The target is a thiaminase-2/PQQC domain-containing protein from the Parcubacteria group.

Target sequence: MEKIGIKEACSLLTICRGGDVKGTADELMWWMNNFKISLDQIGTTHAEVEGFIHSARIIEAKRELTFCRNYVRSGHPSHLWFLMEWFNLTCQELGTTNEEVRSFCDDDLCGKLIYYNDRIRKKC

Starting minibinder: NKKKKKIKKILNFLRDILEFIMYIFFKIMGILRKITEGNEKAQKFLKKYGKKIFSFFMFLRAILYRLRVIFLGESEDDEEEEDDDD

Modelled complex:
Amino acid sequence: MEKIGIKEACSLLTICRGGDVKGTADELMWWMNNFKISLDQIGTTHAEVEGFIHSARIIEAKRELTFCRNYVRSGHPSHLWFLMEWFNLTCQELGTTNEEVRSFCDDDLCGKLIYYNDRIRKKC
Amino acid sequence: NKKKKKIKKILNFLRDILEFIMYIFFKIMGILRKITEGNEKAQKFLKKYGKKIFSFFMFLRAILYRLRVIFLGESEDDEEEEDDDD
């Protein structure tokens, strides 16, 4: 069981190092946590894994941004906002602006409440 | 074939359920963040568990993608439904 868990974690690490971090970085993290596998056991570092996660969040946020721009689904502004707020993704990293993201959130129940309250608090 | 069509329908259904749950999750997190505004303990707690729950959703979505690749042979959308099976 432990040997199988380490083998799978090493496989996922190799895939992440190859550039395929979307979903794979989360699998790696959850596999290590579930089998109590240390970073040293698979030959990686906090910085490397954090890098994989950040890259995965950027990829996902860019995808959601494209969906918002094309009006694909009403839920995408909430997803984009969550990624940016929780993982501290910048507009520069995503190739967007605060004005554009705000415009998407105006059509979203939670986005409108969050944006309006933040603006008022900042001014006061 | 028939097996592939049935499996694809099941996987699409599971994906749709996961996306709906994620949509509800994003709405709830947004509301909770506004409700807990001004309470630093609550904000820390919300951010910690919000990230953890989101990572779990990404893990589940990755599993569904793997199943799609294994059973349907599709690593990209659109290729496996070509017309040369019969």
């Amino acid at each position: 069981m432990e040997k199988i868990g380490i083998k799978e974690a090493c496989s996922l690490l190799t895939i992440c190092r190859g550039g395929d971090v979307k979903g794979t970085a989360d699998e790696l993290m959850w596999w290590m946590n579930n089998f109590k596998i240390s970073l040293d056991q698979i030959g990686t570092t906090h910085a490397e894994v954090e890098g994989f996660i950040h890259s995965a969040r950027i990829i996902e946020a860019k995808r959601e941004l494209t969906f918002c721009r094309n009006y694909v689904r009403s839920g995408h502004p909430s997803h984009l906002w969550f990624l940016m707020e929780w993982f501290n993704l910048t507009c520069q990293e995503l190739g967007t602006t605060n004005e554009e993201v705000r415009s998407f959130c105006d059509d979203d129940l939670c986005g409108k409440l969050i944006y309006y309250n933040d603006r008022i608090r900042k001014k006061c | 074939n028939k097996k592939k069509k049935k499996i694809k329908k099941i996987l699409n259904f599971l994906r749709d359920i996961l996306e709906f749950i994620m949509y509800i999750f994003f709405k709830i997190m947004g509301i909770l963040r506004k409700i807990t505004e001004g309470n630093e303990k609550a904000q820390k707690f919300l951010k910690k568990y919000g990230k953890k729950i989101f990572s779990f959703f990404m893990f589940l979505r990755a599993i569904l993608y793997r199943l799609r690749v294994i059973f349907l042979g599709e690593s990209e959308d659109d290729e496996e439904e070509e017309d040369d099976d019969d």

All structures and outcomes here are computed predictions, untested at the bench.

The model says p.Lys51Ile weakens the interface with the target. In the starting design, our reference, the binder's Lys51 lies against target Trp86 and Phe87, but the mutant cannot be placed reliably. Isoleucine is hydrophobic enough for these rings, so its branching near the backbone may be what suits this helical site poorly.

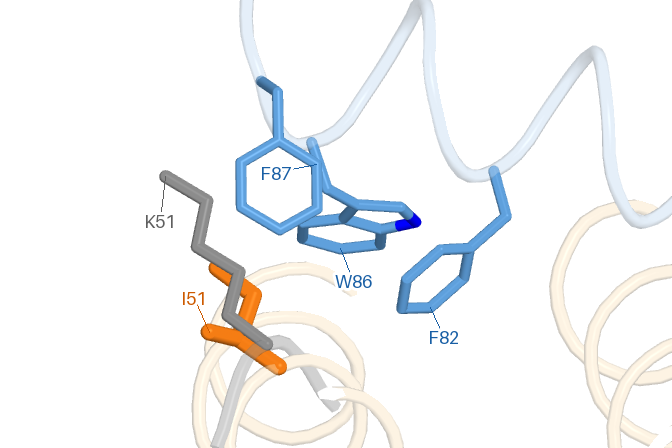
Binder swap p.Lys51Ile beside target Phe82, Trp86 and Phe87, with the old side chain gray, the new one orange and target residues blue. These views use one predicted model apiece and draw its polar contacts as dashes; the discussion ignores those that don't recur across predictions.

Predicted affinity for p.Glu19Asp/p.Phe26Tyr/p.Arg33Glu declines from the reference, and the pose becomes uncertain. Binder Glu19 has no stable contact to lose, whereas Phe26 rests on target Ser78, His79 and Phe82, and Arg33 forms a salt bridge with target Glu85. Reversing that charge could hurt, as could burying a hydroxyl at 26, but the effects can't be separated.

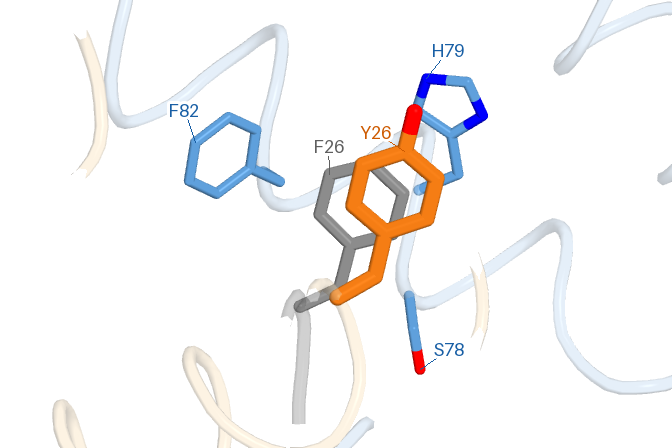
Binder swap p.Phe26Tyr with target Ser78, His79 and Phe82.

Expected affinity after p.Lys51Gly stands below that of the reference, again without a dependable pose. Glycine leaves no side chain to meet target Trp86 and Phe87, and its flexibility may loosen the binder's second helix.

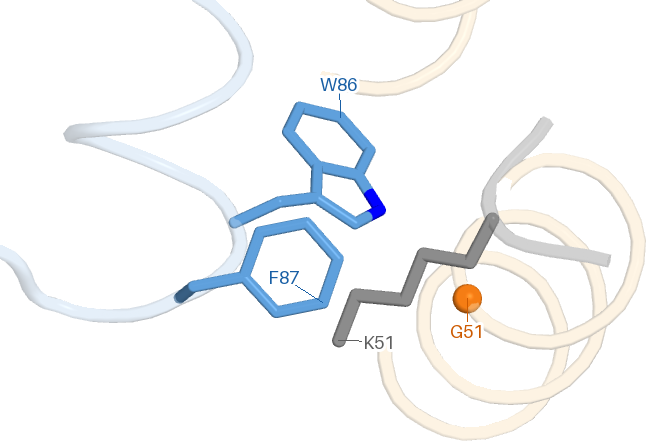
Binder swap p.Lys51Gly near target Trp86 and Phe87.

The model says p.Ala62His strengthens the interface, making this mutant the new reference. On the second helix, alanine touches target Gly23 and Glu27. Histidine keeps both, reaches Thr24 and hydrogen-bonds to Glu27, so a larger polar group seems to fit here. The pose also shifts, bringing binder Phe25 and Phe26 against target Trp86, so the gain may not be purely local.

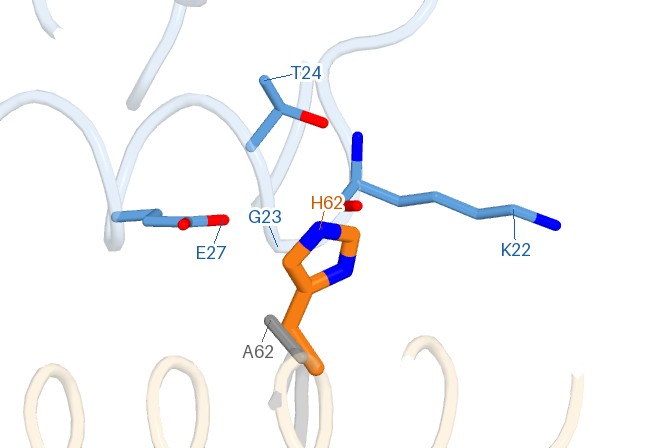
Binder swap p.Ala62His among target Lys22, Gly23, Thr24 and Glu27.

For p.Glu19Ser/p.Phe56Tyr, computed affinity drops relative to the reference. Binder position 19 gives up a marginal contact with target Arg63, while Tyr56 sits on target Trp30 just as phenylalanine does. The pose moves, taking binder Phe25 and Phe26 off target Trp86, but the local contacts offer no clear explanation.

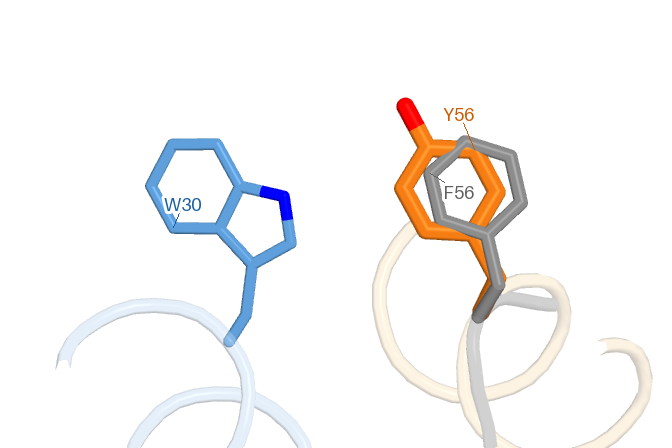
Binder swap p.Phe56Tyr against target Trp30.

Predicted affinity after p.Phe59Lys/p.His62Arg is far below that of the reference, and no trustworthy pose emerges. In the reference, binder Phe59 covers target Glu27 and Trp30, and His62 hydrogen-bonds to Glu27. Positive charges look attractive beside a glutamate, but losing the hydrophobic cover on Trp30 or crowding position 62 may outweigh that.

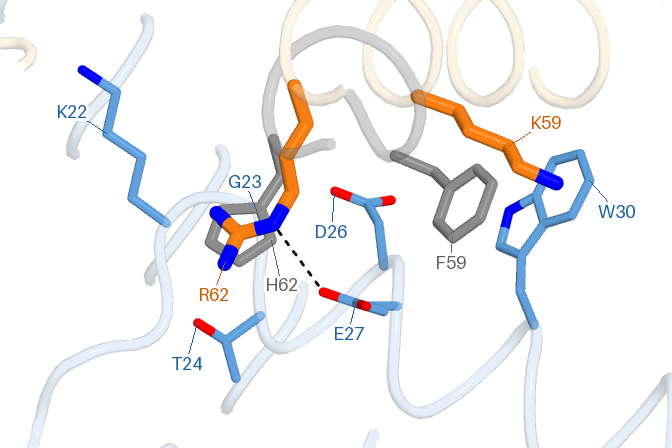
Binder swaps p.Phe59Lys/p.His62Arg near target Gly23, Asp26, Glu27 and Trp30.

According to the model, p.Ser55Gln/p.Glu76Leu weakens the interface. The binder's Ser55 hydrogen-bonds to target Arg57, whereas glutamine only grazes Asp26, Arg57 and Phe87. The loop swap at 76 removes a faint contact with target Lys22. My guess is that position 55 needs a short polar group, though it is not changed alone.

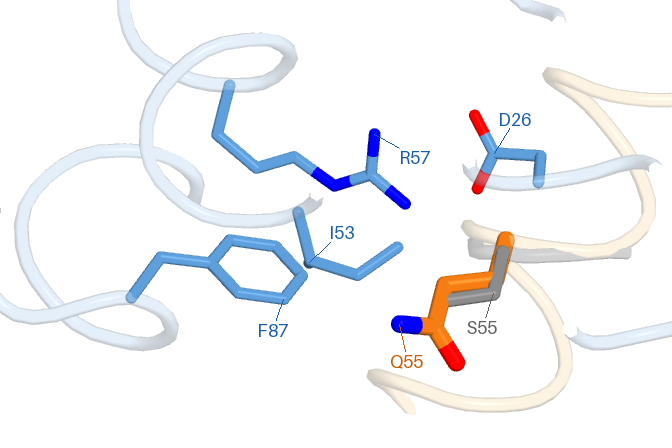
Binder swap p.Ser55Gln near target Asp26, Arg57 and Phe87.

With p.Tyr23Asn/p.Ile31Val/p.Phe59Ile, predicted affinity improves on the reference, and all three swaps carry forward. Binder position 23 trades contact with target His76 for a hydrogen bond to His79, and position 31 stays out of the interface. Ile59 remains hydrophobic against target Glu27 and Trp30 and adds Asp26. Nearby, binder Ser55 switches its hydrogen bond from target Arg57 to Asp26, and His62 lets go of Glu27. No single swap can claim the gain.

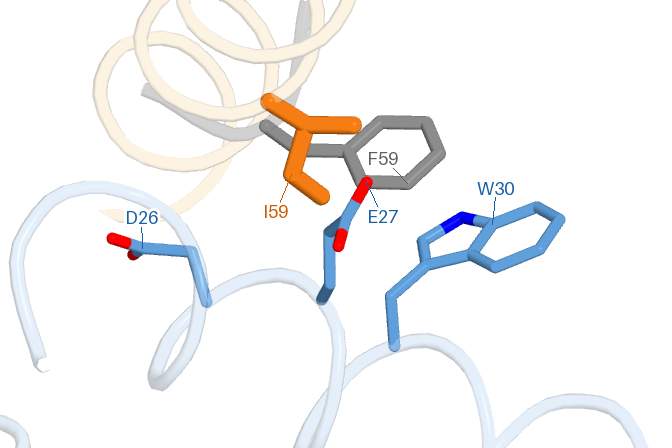
Binder swap p.Phe59Ile beside target Asp26, Glu27 and Trp30.

Expected affinity after p.Glu81Gln is level with that of the reference, which is kept. Neither residue engages the target from the binder's acidic tail, so this charge appears dispensable.

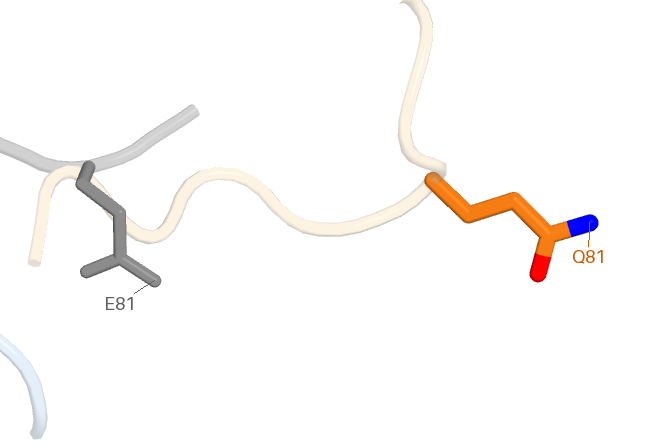
Binder swap p.Glu81Gln, with the old binder overlaid on the new pose and no target residue close enough to draw.

The model says p.Asp83Glu leaves the interface intact, and the swap is not retained. It lengthens a tail side chain, keeps its charge and makes no lasting target contact either way.

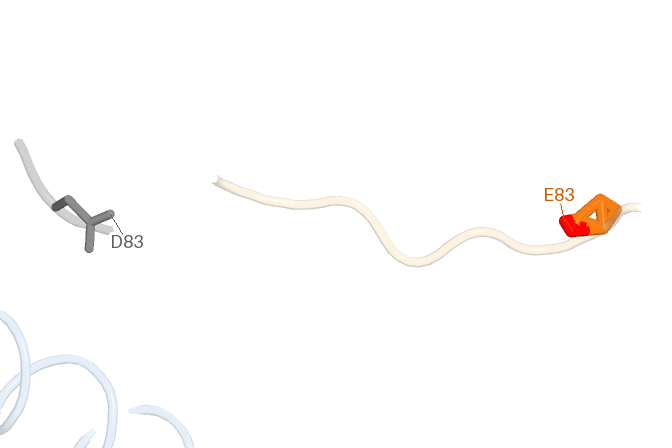
Binder swap p.Asp83Glu, with the old binder overlaid on the new pose and no target residue nearby.

Computed affinity for p.Arg33Glu/p.Glu81Asp falls short of the reference. Binder Arg33 pairs with target Glu85, and glutamate replaces that attraction with neighboring like charges, although it finds a salt bridge to target Arg119. Binder Asp81 merely brushes target Arg73. Since position 81 tolerates glutamine, the charge reversal is the likelier cause.

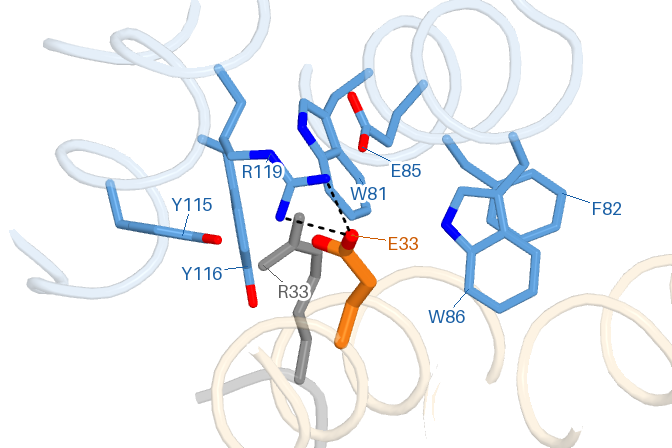
Binder swap p.Arg33Glu among target Trp81, Glu85, Trp86 and Arg119.

Predicted affinity after p.Asp86Tyr matches that of the reference, so the reference stays. The binder's last residue has no consistent target contact before or after, and an aromatic ring presumably gains nothing without a surface to rest on.

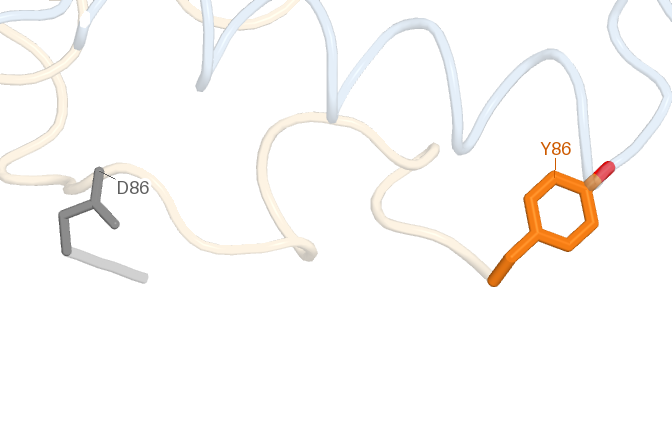
Binder swap p.Asp86Tyr, with the old binder overlaid on the new pose and no target residue within reach.

The model says p.Gly30Lys/p.Phe54Tyr greatly strengthens the interface, and this mutant becomes the reference. On the first helix, Gly30 only skims target Phe82 and Ile114, while lysine lies along Ser78 and Trp81 and hydrogen-bonds to Ser78. On the second, Tyr54 keeps phenylalanine's contacts with target Arg57, Leu83 and Phe87, adds Phe82 and His79, and hydrogen-bonds to His79. Both plausibly fill space while satisfying a polar partner, but their shares are unknown.

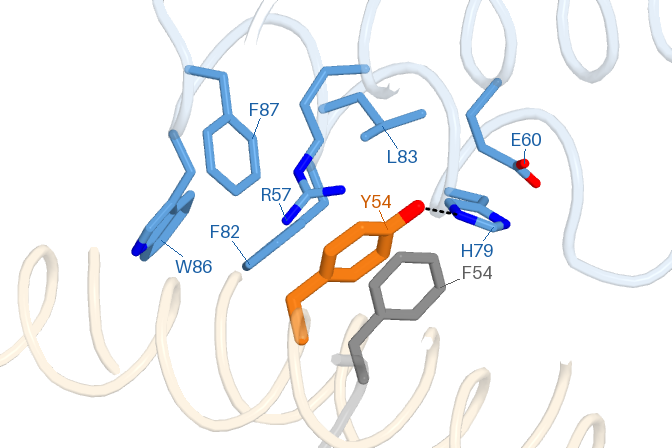
Binder swap p.Phe54Tyr amid target Arg57, His79, Phe82, Leu83 and Phe87.

Reverting with p.Ile59Phe brings no real departure from the reference in predicted affinity, so isoleucine stays. Phenylalanine still meets target Glu27 and Trp30 but not Asp26, and binder His62 loses a hydrogen bond to the backbone of target Lys22. Either hydrophobic residue seems adequate, which cautions against crediting Ile59 for the earlier gain.

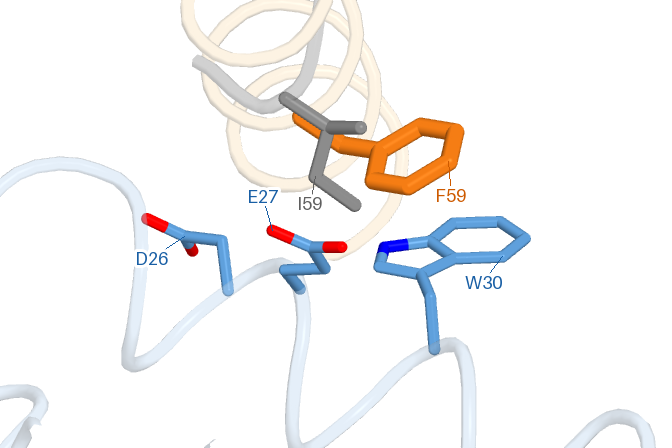
Binder swap p.Ile59Phe beside target Asp26, Glu27 and Trp30.

Expected affinity after p.Lys47Val stands about level with the reference, which is retained. Binder Lys47 lies on target Trp86 and hydrogen-bonds to it, to Asn88 and to the Glu85 backbone. Valine only just reaches Trp86, and binder Lys30 also leaves target Ser78. The contacts don't explain why this costs so little, though exposed hydrogen bonds often add little because water competes for them.

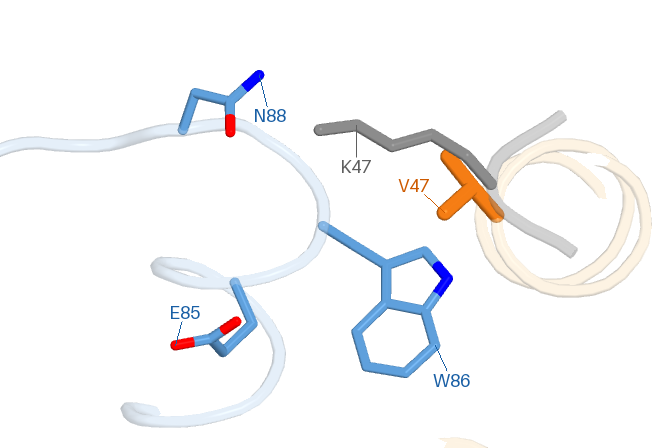
Binder swap p.Lys47Val near target Glu85, Trp86 and Asn88.

The model says p.Lys51Ala/p.Asp86Asn leaves the interface about as strong, and neither swap is kept. Binder Ala51 still touches target Phe87 but loses Trp86, and the tail swap contacts nothing steadily. Lysine is evidently not essential here. Alanine and lysine both favor helices more than isoleucine or glycine do, which could explain the pattern, but those two were tried in the starting design, which may be less forgiving.

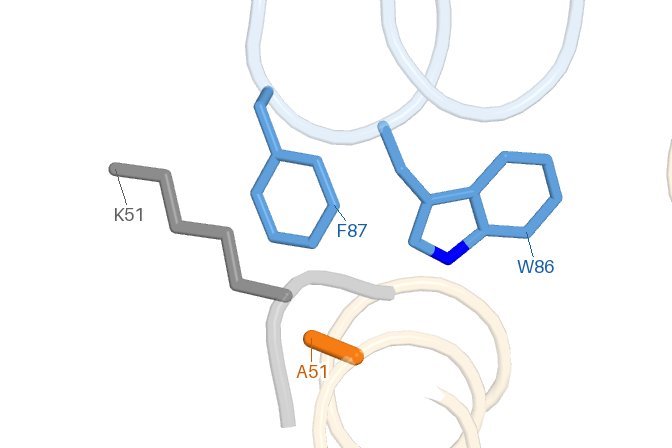
Binder swap p.Lys51Ala near target Trp86 and Phe87.

The best design overall carries p.Tyr23Asn/p.Gly30Lys/p.Ile31Val/p.Phe54Tyr/p.Phe59Ile/p.Ala62His. It has a confidently modelled interface and is predicted to bind far better than the start.

Final sequence: NKKKKKIKKILNFLRDILEFIMNIFFKIMKVLRKITEGNEKAQKFLKKYGKKIYSFFMILRHILYRLRVIFLGESEDDEEEEDDDD

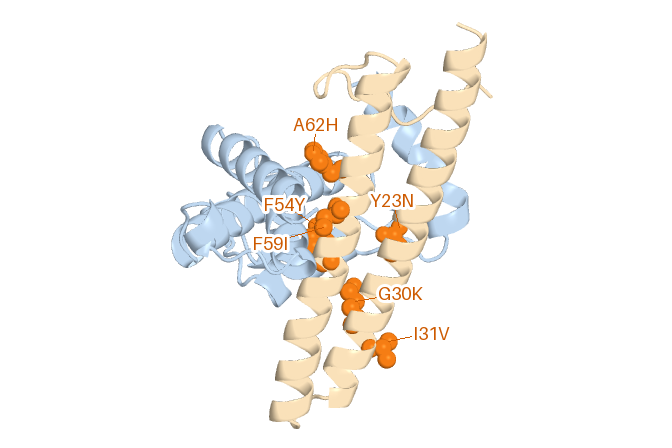
The whole final complex, with the target pale blue, the binder pale orange and side chains that differ from the start as orange spheres.

The predictions favor hydrophobic cover for two patches on this target. Around target Phe82, Leu83, Trp86 and Phe87, the binder supplies Phe25, Phe26, Met29, Leu46 and Tyr54. At target Trp30 it supplies Phe56 and either isoleucine or phenylalanine at 59.

Around those patches they favor polar groups of suitable reach: binder Tyr54's hydroxyl for target His79, Lys30 for Ser78, a small Ser55 for Asp26 and Trp30, and His62 beside Gly23. Only His62 shows its benefit as a lone swap. Binder Arg33, Arg61 and Arg66 complement target Glu85, Glu60 and Glu27, respectively.

They argue against isoleucine or glycine at binder position 51 and, from combined swaps, against an acid at 33, glutamine at 55, or lysine at 59 together with arginine at 62. Position 47 tolerates valine, and the tail swaps at 81, 83 and 86 offer no predicted gain.